# Side-chain replacements in a nanobody against a GntR family regulator

The target is a GntR family transcriptional regulator from Actinomycetes, or possibly one domain of it.

Target sequence: MIEEGRPLFLQIAESVEDSIIDGSLAEEAQAPSTNELAAFYRINPATAAKGVNMLVDKGVIHKRRGIGMFVSPGARDLLLAERRTVFADRFVEPLLDEARKLGLGADDLGQLIRERMTASHTDTEGPAR

Starting nanobody, numbered sequentially rather than by an antibody scheme: EVQLVESGGGLVQTGDSLRLSCAASGSDTSNAIMAWFRQAPGKQRELVARVTSSGSTDYADFAKVRFTISRDTAKQTVYLQMSSLRPEDTAVYYCAVLIGMKLYWGQGTQVTVSS

Folding the sequences together gives this model.
Amino acid sequence: MIEEGRPLFLQIAESVEDSIIDGSLAEEAQAPSTNELAAFYRINPATAAKGVNMLVDKGVIHKRRGIGMFVSPGARDLLLAERRTVFADRFVEPLLDEARKLGLGADDLGQLIRERMTASHTDTEGPAR
Amino acid sequence: EVQLVESGGGLVQTGDSLRLSCAASGSDTSNAIMAWFRQAPGKQRELVARVTSSGSTDYADFAKVRFTISRDTAKQTVYLQMSSLRPEDTAVYYCAVLIGMKLYWGQGTQVTVSS
């Protein structure tokens, strides 16, 4: 669960986001409080609060006064959009940089991707375009 | 979806012992952290004890001498053995289970310790 070398507050925030993305923490459901997170993971409450506050600032969770923190409507779509953007920056951009060095164009990359995806499946895949 | 059902609460006298049980159903809890919390009237809910999937335990200061948490993985059940109960232990006791970052709570069971 907790990895060394990464800030704990980021790991807390990402874990909550993952639960929202995979559906185990539904939109409108009550999210864990900072005190609950601190108790279960034996971490400093301030560290848990920092992670939770990032999610509040992003609009992923919101406070209902006197009740607690809740997953905001649309949070899953917002997180998916963000993850797709981070996916492009972290994985696609380096792929494109290396492809340029090797002289591979979009059609070449597309073929490589389709071949790698097909090689591990038993299902019929649609024709490449 | 995990469902948690607590049992074992009740009215007891100072010095008595009481064993709380919490059965989890609906999902595999073998990798969960399981815990007991309590909430006295007008107070915030506080951790009593927790136990990890590896069996490691941790206790609040007030509980570490008098209370023992344990789990039965096969039955997906967590227990709290409470000894030498005092009026200050009067509270609703809640079972809680954390799987990943999804936190599940039981309905709570009342423990009342009279003088």
């Amino acid at each position: 669960m907790i990895e060394e070398g990464r800030p704990l507050f980021l790991q807390i925030a990402e874990s909550v986001e993952d639960s929202i993305i995979d559906g185990s923490l539904a939109e409108e459901a009550q999210a864990p409080s900072t005190n609950e997170l601190a108790a279960f993971y034996r971490i400093n409450p301030a560290t848990a609060a920092k992670g939770v506050n990032m999610l509040v600032d992003k609009g992923v969770i919101h406070k209902r006064r006197g009740i607690g923190m809740f997953v905001s409507p649309g949070a899953r779509d917002l997180l998916l959009a963000e993850r797709r953007t981070v996916f492009a920056d972290r994985f696609v951009e380096p792929l494109l940089d290396e492809a340029r060095k090797l002289g591979l164009g979009a059609d070449d990359l597309g073929q490589l991707i389709r071949e790698r995806m097909t090689a591990s499946h038993t299902d019929t895949e649609g024709p490449a375009r | 979806e995990v469902q948690l059902v607590e049992s074992g609460g009740g009215l007891v006298q100072t010095g008595d012992s009481l064993r709380l049980s919490c059965a989890a159903s609906g999902s595999d809890t073998s990798n969960a952290i399981m815990a007991w919390f309590r909430q006295a009237p007008g107070k915030q809910r506080e951790l009593v004890a927790r136990v990890t999937s590896s069996g490691s335990t941790d206790y609040a200061d007030f509980a570490k001498v008098r209370f023992t948490i344990s789990r039965d993985t096969a039955k997906q059940t967590v227990y709290l053995q409470m000894s030498s109960l005092r009026p200050e232990d009067t509270a609703v006791y809640y079972c809680a289970v954390l799987i990943g970052m999804k936190l599940y709570w039981g309905q709570g069971t009342q423990v009342t310790v009279s003088s």

All structures and outcomes described here are computational predictions, and none has been measured in the laboratory.

(1) The first variant combines G100→D + K102→S + L103→F in the binder's CDR3. In the starting design, which serves as parent, G100 grazes target Y41, K102 grazes target S24 and L25, and L103 rests against target P32, E36 and F40. Under these replacements, predicted binding is worse. The complex cannot be modelled reliably, and the loss cannot be assigned to any one change.

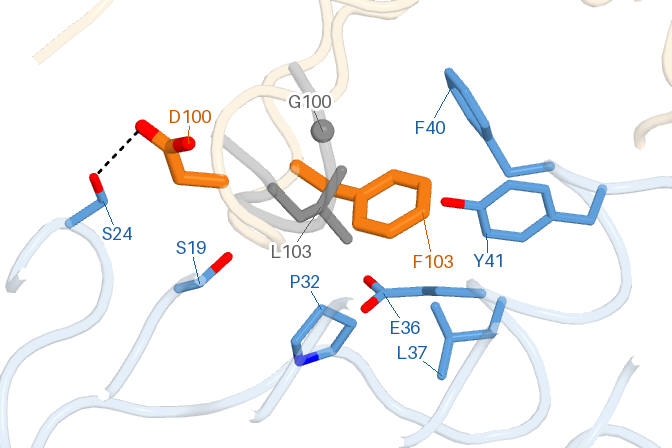
L103→F and G100→D near target P32, E36, F40 and Y41, with old side chains gray, new ones orange and target residues blue. In every panel, a dashed line is a polar contact in that particular model; only those that persist from model to model count as bonds in the text.

(2) L103→R alone puts a charge in place of the leucine that meets target P32, E36 and F40. Predicted binding with this replacement holds, and the parent is kept. The arginine forms a salt bridge with E36 but leaves P32 and F40, so the charge pair probably offsets the lost nonpolar packing.

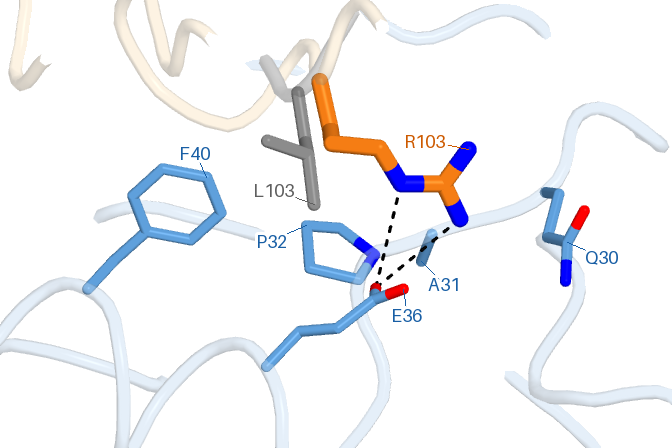
L103→R with target P32, E36 and F40.

(3) D58→S + M101→L + L103→Y spans CDR2 and CDR3. Binder D58 forms a salt bridge with target R42, M101 lies among target S15, V16, S19, L37 and Y41, and L103 covers target P32, E36 and F40. Once these replacements are introduced, the modelled interaction weakens. No dependable structure emerges to show which of them is responsible.

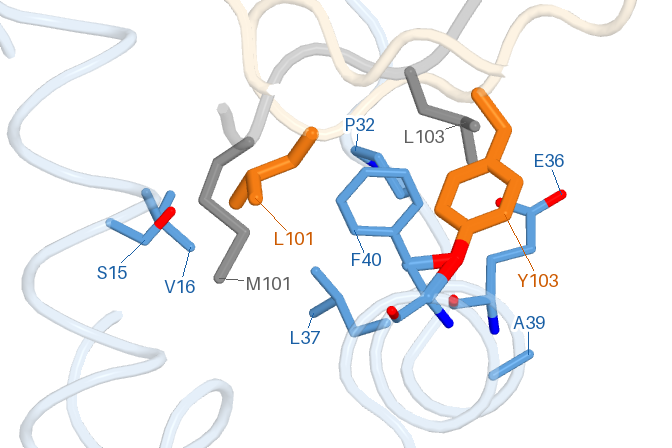
M101→L and L103→Y with target S15, V16, P32, E36, L37 and F40.

(4) L103→V shortens the side chain facing target P32, E36 and F40 while keeping it nonpolar. Judged against the parent, this variant's predicted hold on the target is firmer, and it becomes the new parent. Valine touches the same residues, so the contacts alone do not explain the gain; its compact, less flexible side chain may fit more easily.

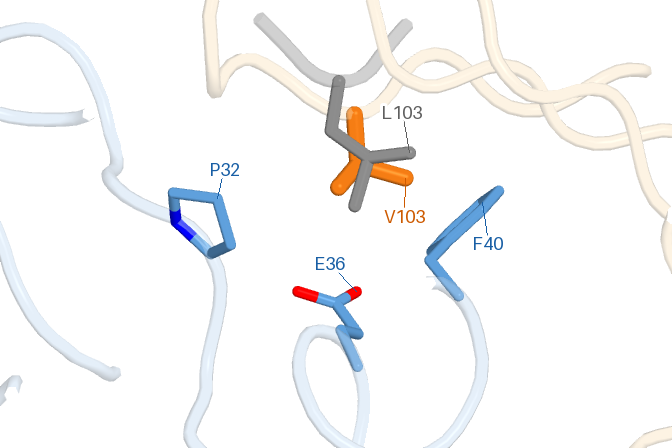
L103→V beside target P32, E36 and F40.

(5) G100→K adds a long, positively charged side chain where the parent's glycine makes a backbone hydrogen bond to target S19. Under this replacement, predicted binding is far better, and K100 is carried forward. Lysine keeps the hydrogen bond and also reaches S24 in a target loop, which suggests that it extends the interface without disturbing the backbone.

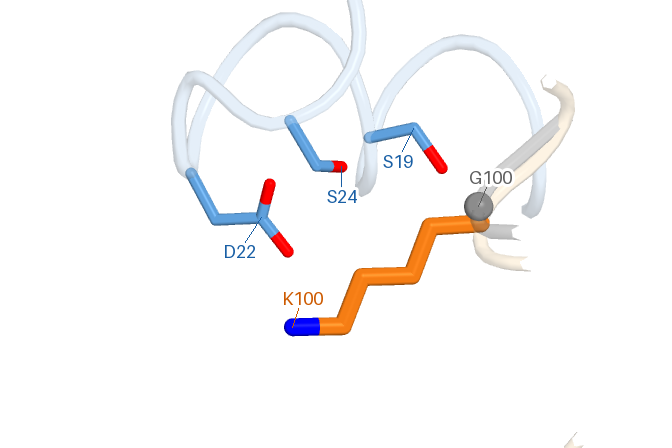
G100→K with target S19, D22 and S24.

(6) R50→S truncates a CDR2 arginine that hydrogen-bonds to the backbone of target F40 and lies against F40 and R42. Predicted binding with serine worsens sharply. Only a glancing contact with R42 survives, so the likely cause is a side chain too short to supply either the bond or the packing.

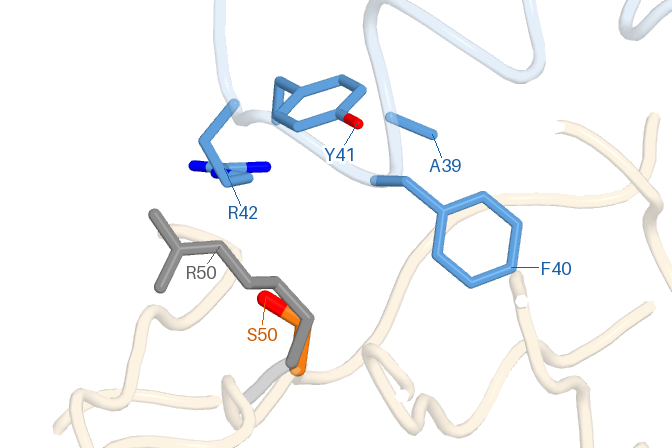
R50→S with target A39, F40, Y41 and R42.

(7) D58→N neutralizes the aspartate that rests on target R42 and pairs with its charge. Once it is introduced, the modelled interaction persists essentially unaltered, and the parent retains D58. Asparagine still lies against R42 and now hydrogen-bonds to it, implying that a neutral polar partner of similar shape suffices.

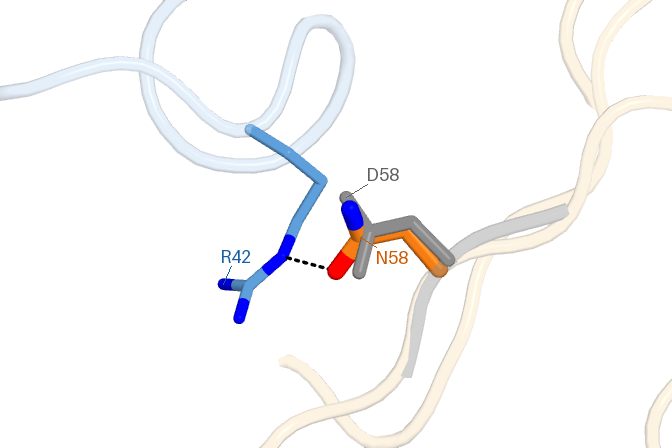
D58→N beside target R42.

(8) R50→Q substitutes a neutral, medium-length side chain for the arginine that contacts target F40 and R42. Relative to the parent, the variant's predicted hold is looser. Glutamine preserves the hydrogen bond to the F40 backbone and the contact with R42, but no longer packs against F40. The loss is milder than with serine, suggesting that both the bond and the arginine's length contribute.

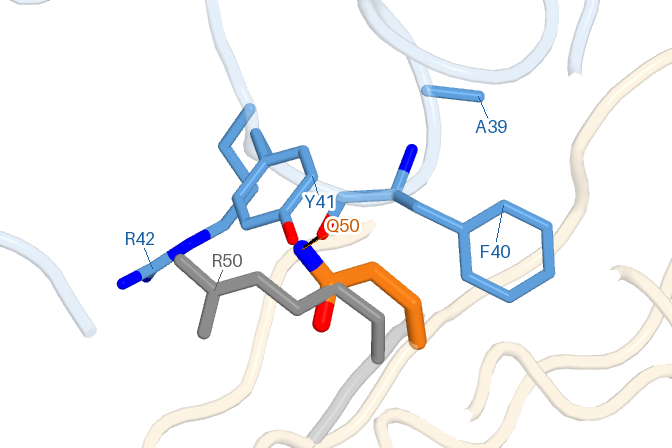
R50→Q with target A39, F40, Y41 and R42.

(9) M101→L, now made alone, exchanges the methionine that in this parent touches target S15, V16, P32, L37 and Y41. Under this replacement, computed binding is far worse. The nanobody can no longer be placed with confidence. Since both residues are hydrophobic, shape is the probable issue: branched leucine may not reach where the slender methionine does.

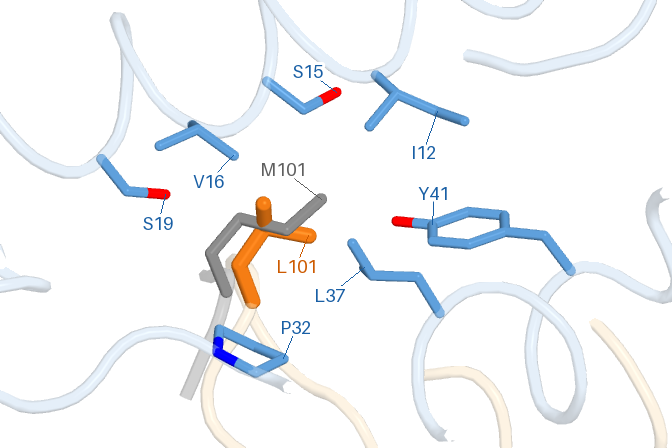
M101→L among target S15, V16, P32, L37 and Y41.

(10) L98→F enlarges a CDR3 leucine that sits against target F40 and Y41. Predicted binding with phenylalanine worsens. The ring retains both neighbours and adds target P32 and L37, so lost contacts are not the explanation. Its bulk may crowd a space that leucine already fills well.

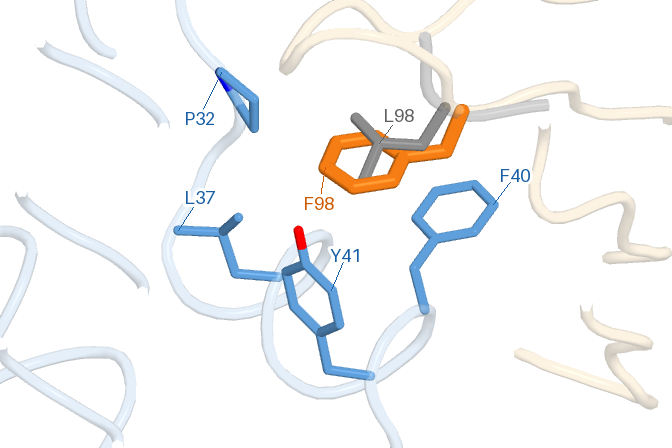
L98→F with target P32, L37, F40 and Y41.

(11) V103→R replaces the valine lying against target P32, E36 and F40. Once arginine is introduced, the predicted interaction weakens greatly, and no reliable arrangement of the complex is found. Arginine matches leucine in variant 2, but here it displaces the more favourable valine, in a loop that also carries K100. Either difference might contribute, which illustrates how a replacement's value depends on its parent.

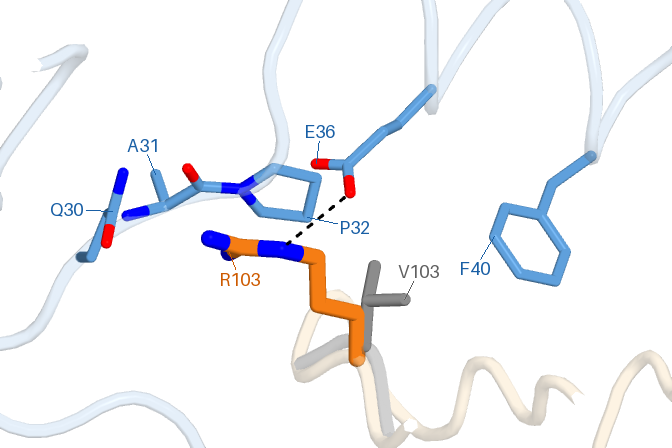
V103→R with target P32, E36 and F40.

(12) N31→R alters a CDR1 asparagine that has no persistent contact with the target. Judged against the parent, the variant's predicted hold is neither firmer nor looser, and it is not adopted. Arginine finds no steady partner either, which probably accounts for the indifference.

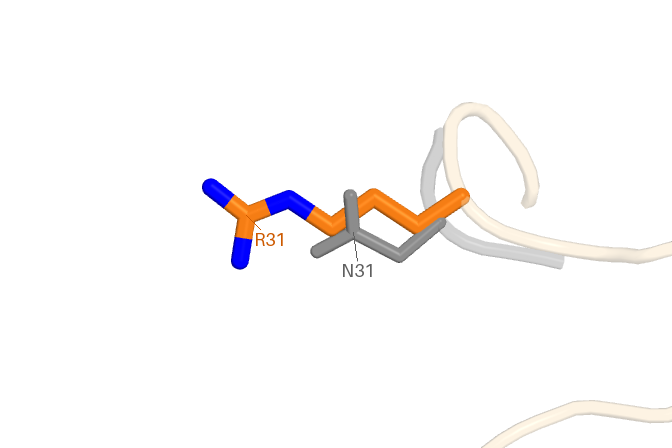
N31→R, with no target residue near enough to draw.

(13) N31→D + Y59→K + I99→K places a charge in each CDR. Neither N31 nor I99 steadily touches the target, while Y59 makes a backbone hydrogen bond to target R42. Under these replacements, predicted binding is better, and all three pass into the parent. K59 keeps the backbone bond, and D31 and K99 gain no lasting contact. The contacts therefore leave the improvement unexplained, and no single replacement can be credited.

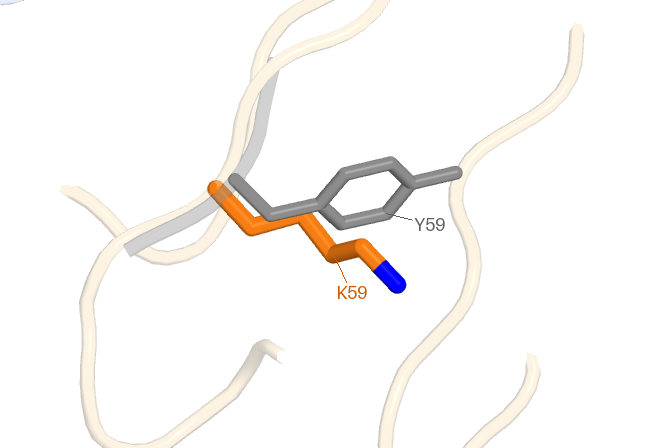
Y59→K, with no target residue near enough to draw.

(14) M101→E puts a carboxylate where methionine now contacts target S15, V16, S19, P32, L37 and Y41. Predicted binding with glutamate worsens. The new residue hydrogen-bonds to S15 and Y41 and stays against V16 and S19, but gives up P32 and L37; binder A96 also loses its contact with target F40. The polar bonds apparently cannot repay the lost packing and the cost of bringing a charge into a partly hydrophobic site.

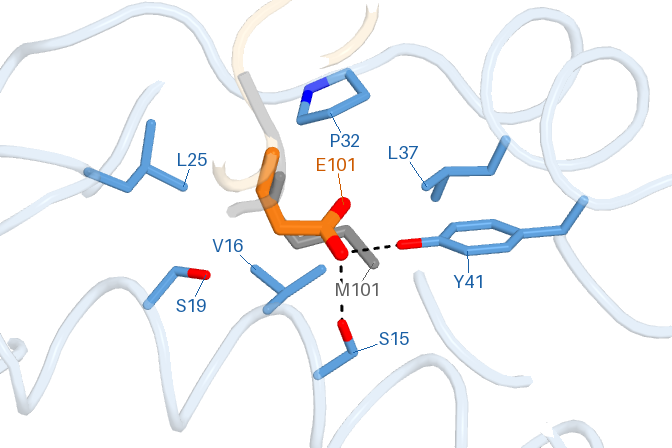
M101→E among target S15, V16, S19, P32, L37 and Y41.

(15) L98→P exchanges the leucine adjoining target F40 and Y41 for a cyclic residue. Once proline is introduced, the computed interaction weakens severely. No trustworthy complex is obtained, but proline plausibly both reduces contact with these aromatic rings and distorts the CDR3 backbone that positions K100 and M101.

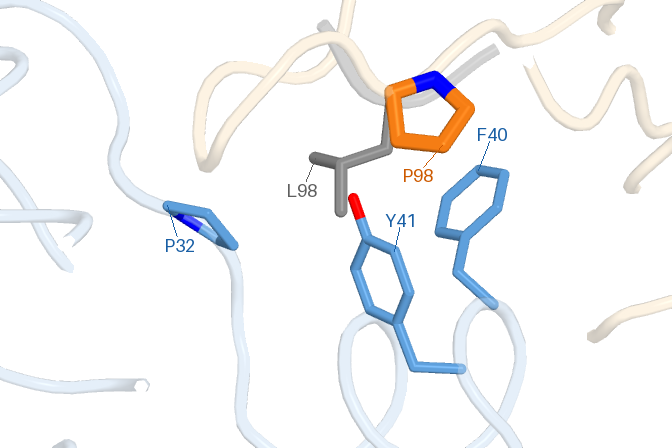
L98→P with target P32, F40 and Y41.

(16) A35→S + D58→S + L98→Y introduces a hydroxyl group at each position. In the parent, A35 of CDR1 touches target F40, D58 pairs with target R42, and L98 meets target F40 and Y41. Compared with the parent, this variant's predicted hold is far looser. Its placement on the target is uncertain. Added polarity around F40, extra bulk at 98 and removal of the salt bridge could each contribute, but they cannot be separated.

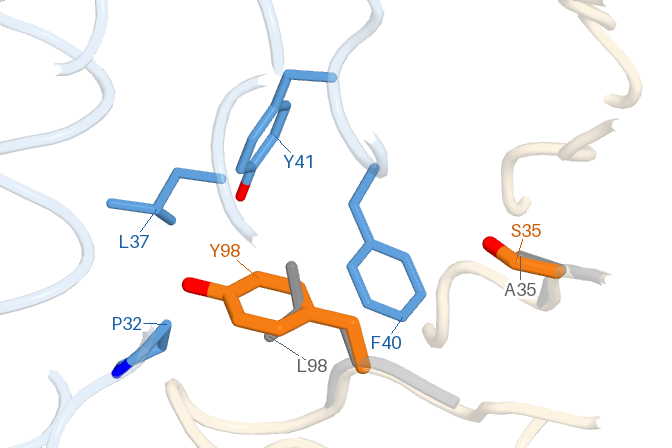
L98→Y and A35→S, laid onto the parent's pose, with target P32, L37, F40 and Y41.

(17) M101→F substitutes an aromatic ring for the methionine surrounded by target S15, V16, S19, P32, L37 and Y41. Under this replacement, predicted binding is far worse. Phenylalanine gains target I12, loses S19 and keeps the other neighbours, a modest shift that hardly explains so large a decline. Given that leucine also fares very poorly and glutamate less so, the site may prefer a slender, flexible chain over hydrophobic bulk.

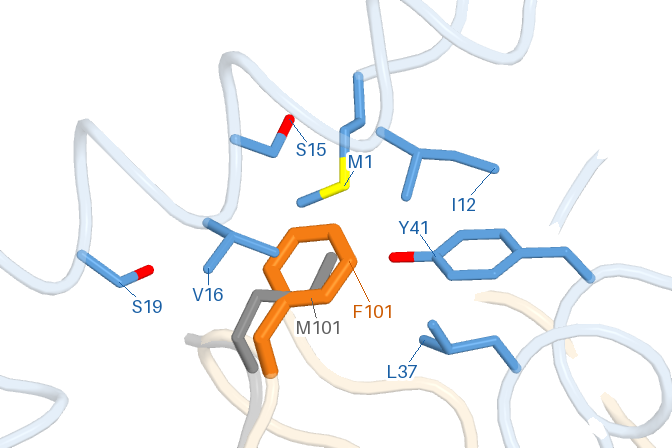
M101→F among target I12, S15, V16, S19, L37 and Y41.

The best design overall is variant 13, which carries N31→D + Y59→K + I99→K + G100→K + L103→V. It is predicted to bind far better than the starting nanobody, although its interface is modelled with only moderate confidence.

Final sequence: EVQLVESGGGLVQTGDSLRLSCAASGSDTSDAIMAWFRQAPGKQRELVARVTSSGSTDKADFAKVRFTISRDTAKQTVYLQMSSLRPEDTAVYYCAVLKKMKVYWGQGTQVTVSS

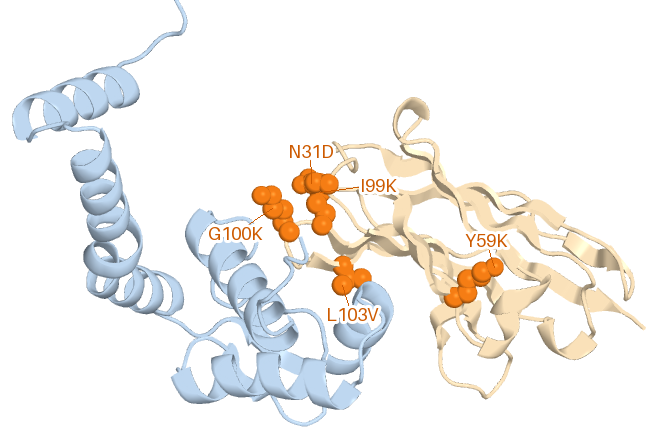
The whole final complex, with the target pale blue, the binder pale orange and side chains that differ from the start shown as orange spheres.

The predictions favor a binder that surrounds target F40 with nonpolar side chains, supplied here by I33, A35, F37, A96, L98 and V103. Where this cluster is varied, fit appears to matter more than size: leucine is preferred at 98 and valine at 103. Binder position 101 favors methionine, which spans the target helices bearing S15, V16 and S19 on one side and L37 and Y41 on the other. Beside it, binder position 100 favors lysine, which in the final model keeps its backbone bond to target S19, lies against S24 and forms a salt bridge with D22.

In CDR2, the predictions favor the long arginine at 50, which both hydrogen-bonds to and packs against target F40, and a polar partner for target R42 at 58, either aspartate or asparagine. The choices to avoid are shorter side chains at 50, phenylalanine or proline at 98, leucine, phenylalanine or glutamate at 101, and arginine in place of valine at 103.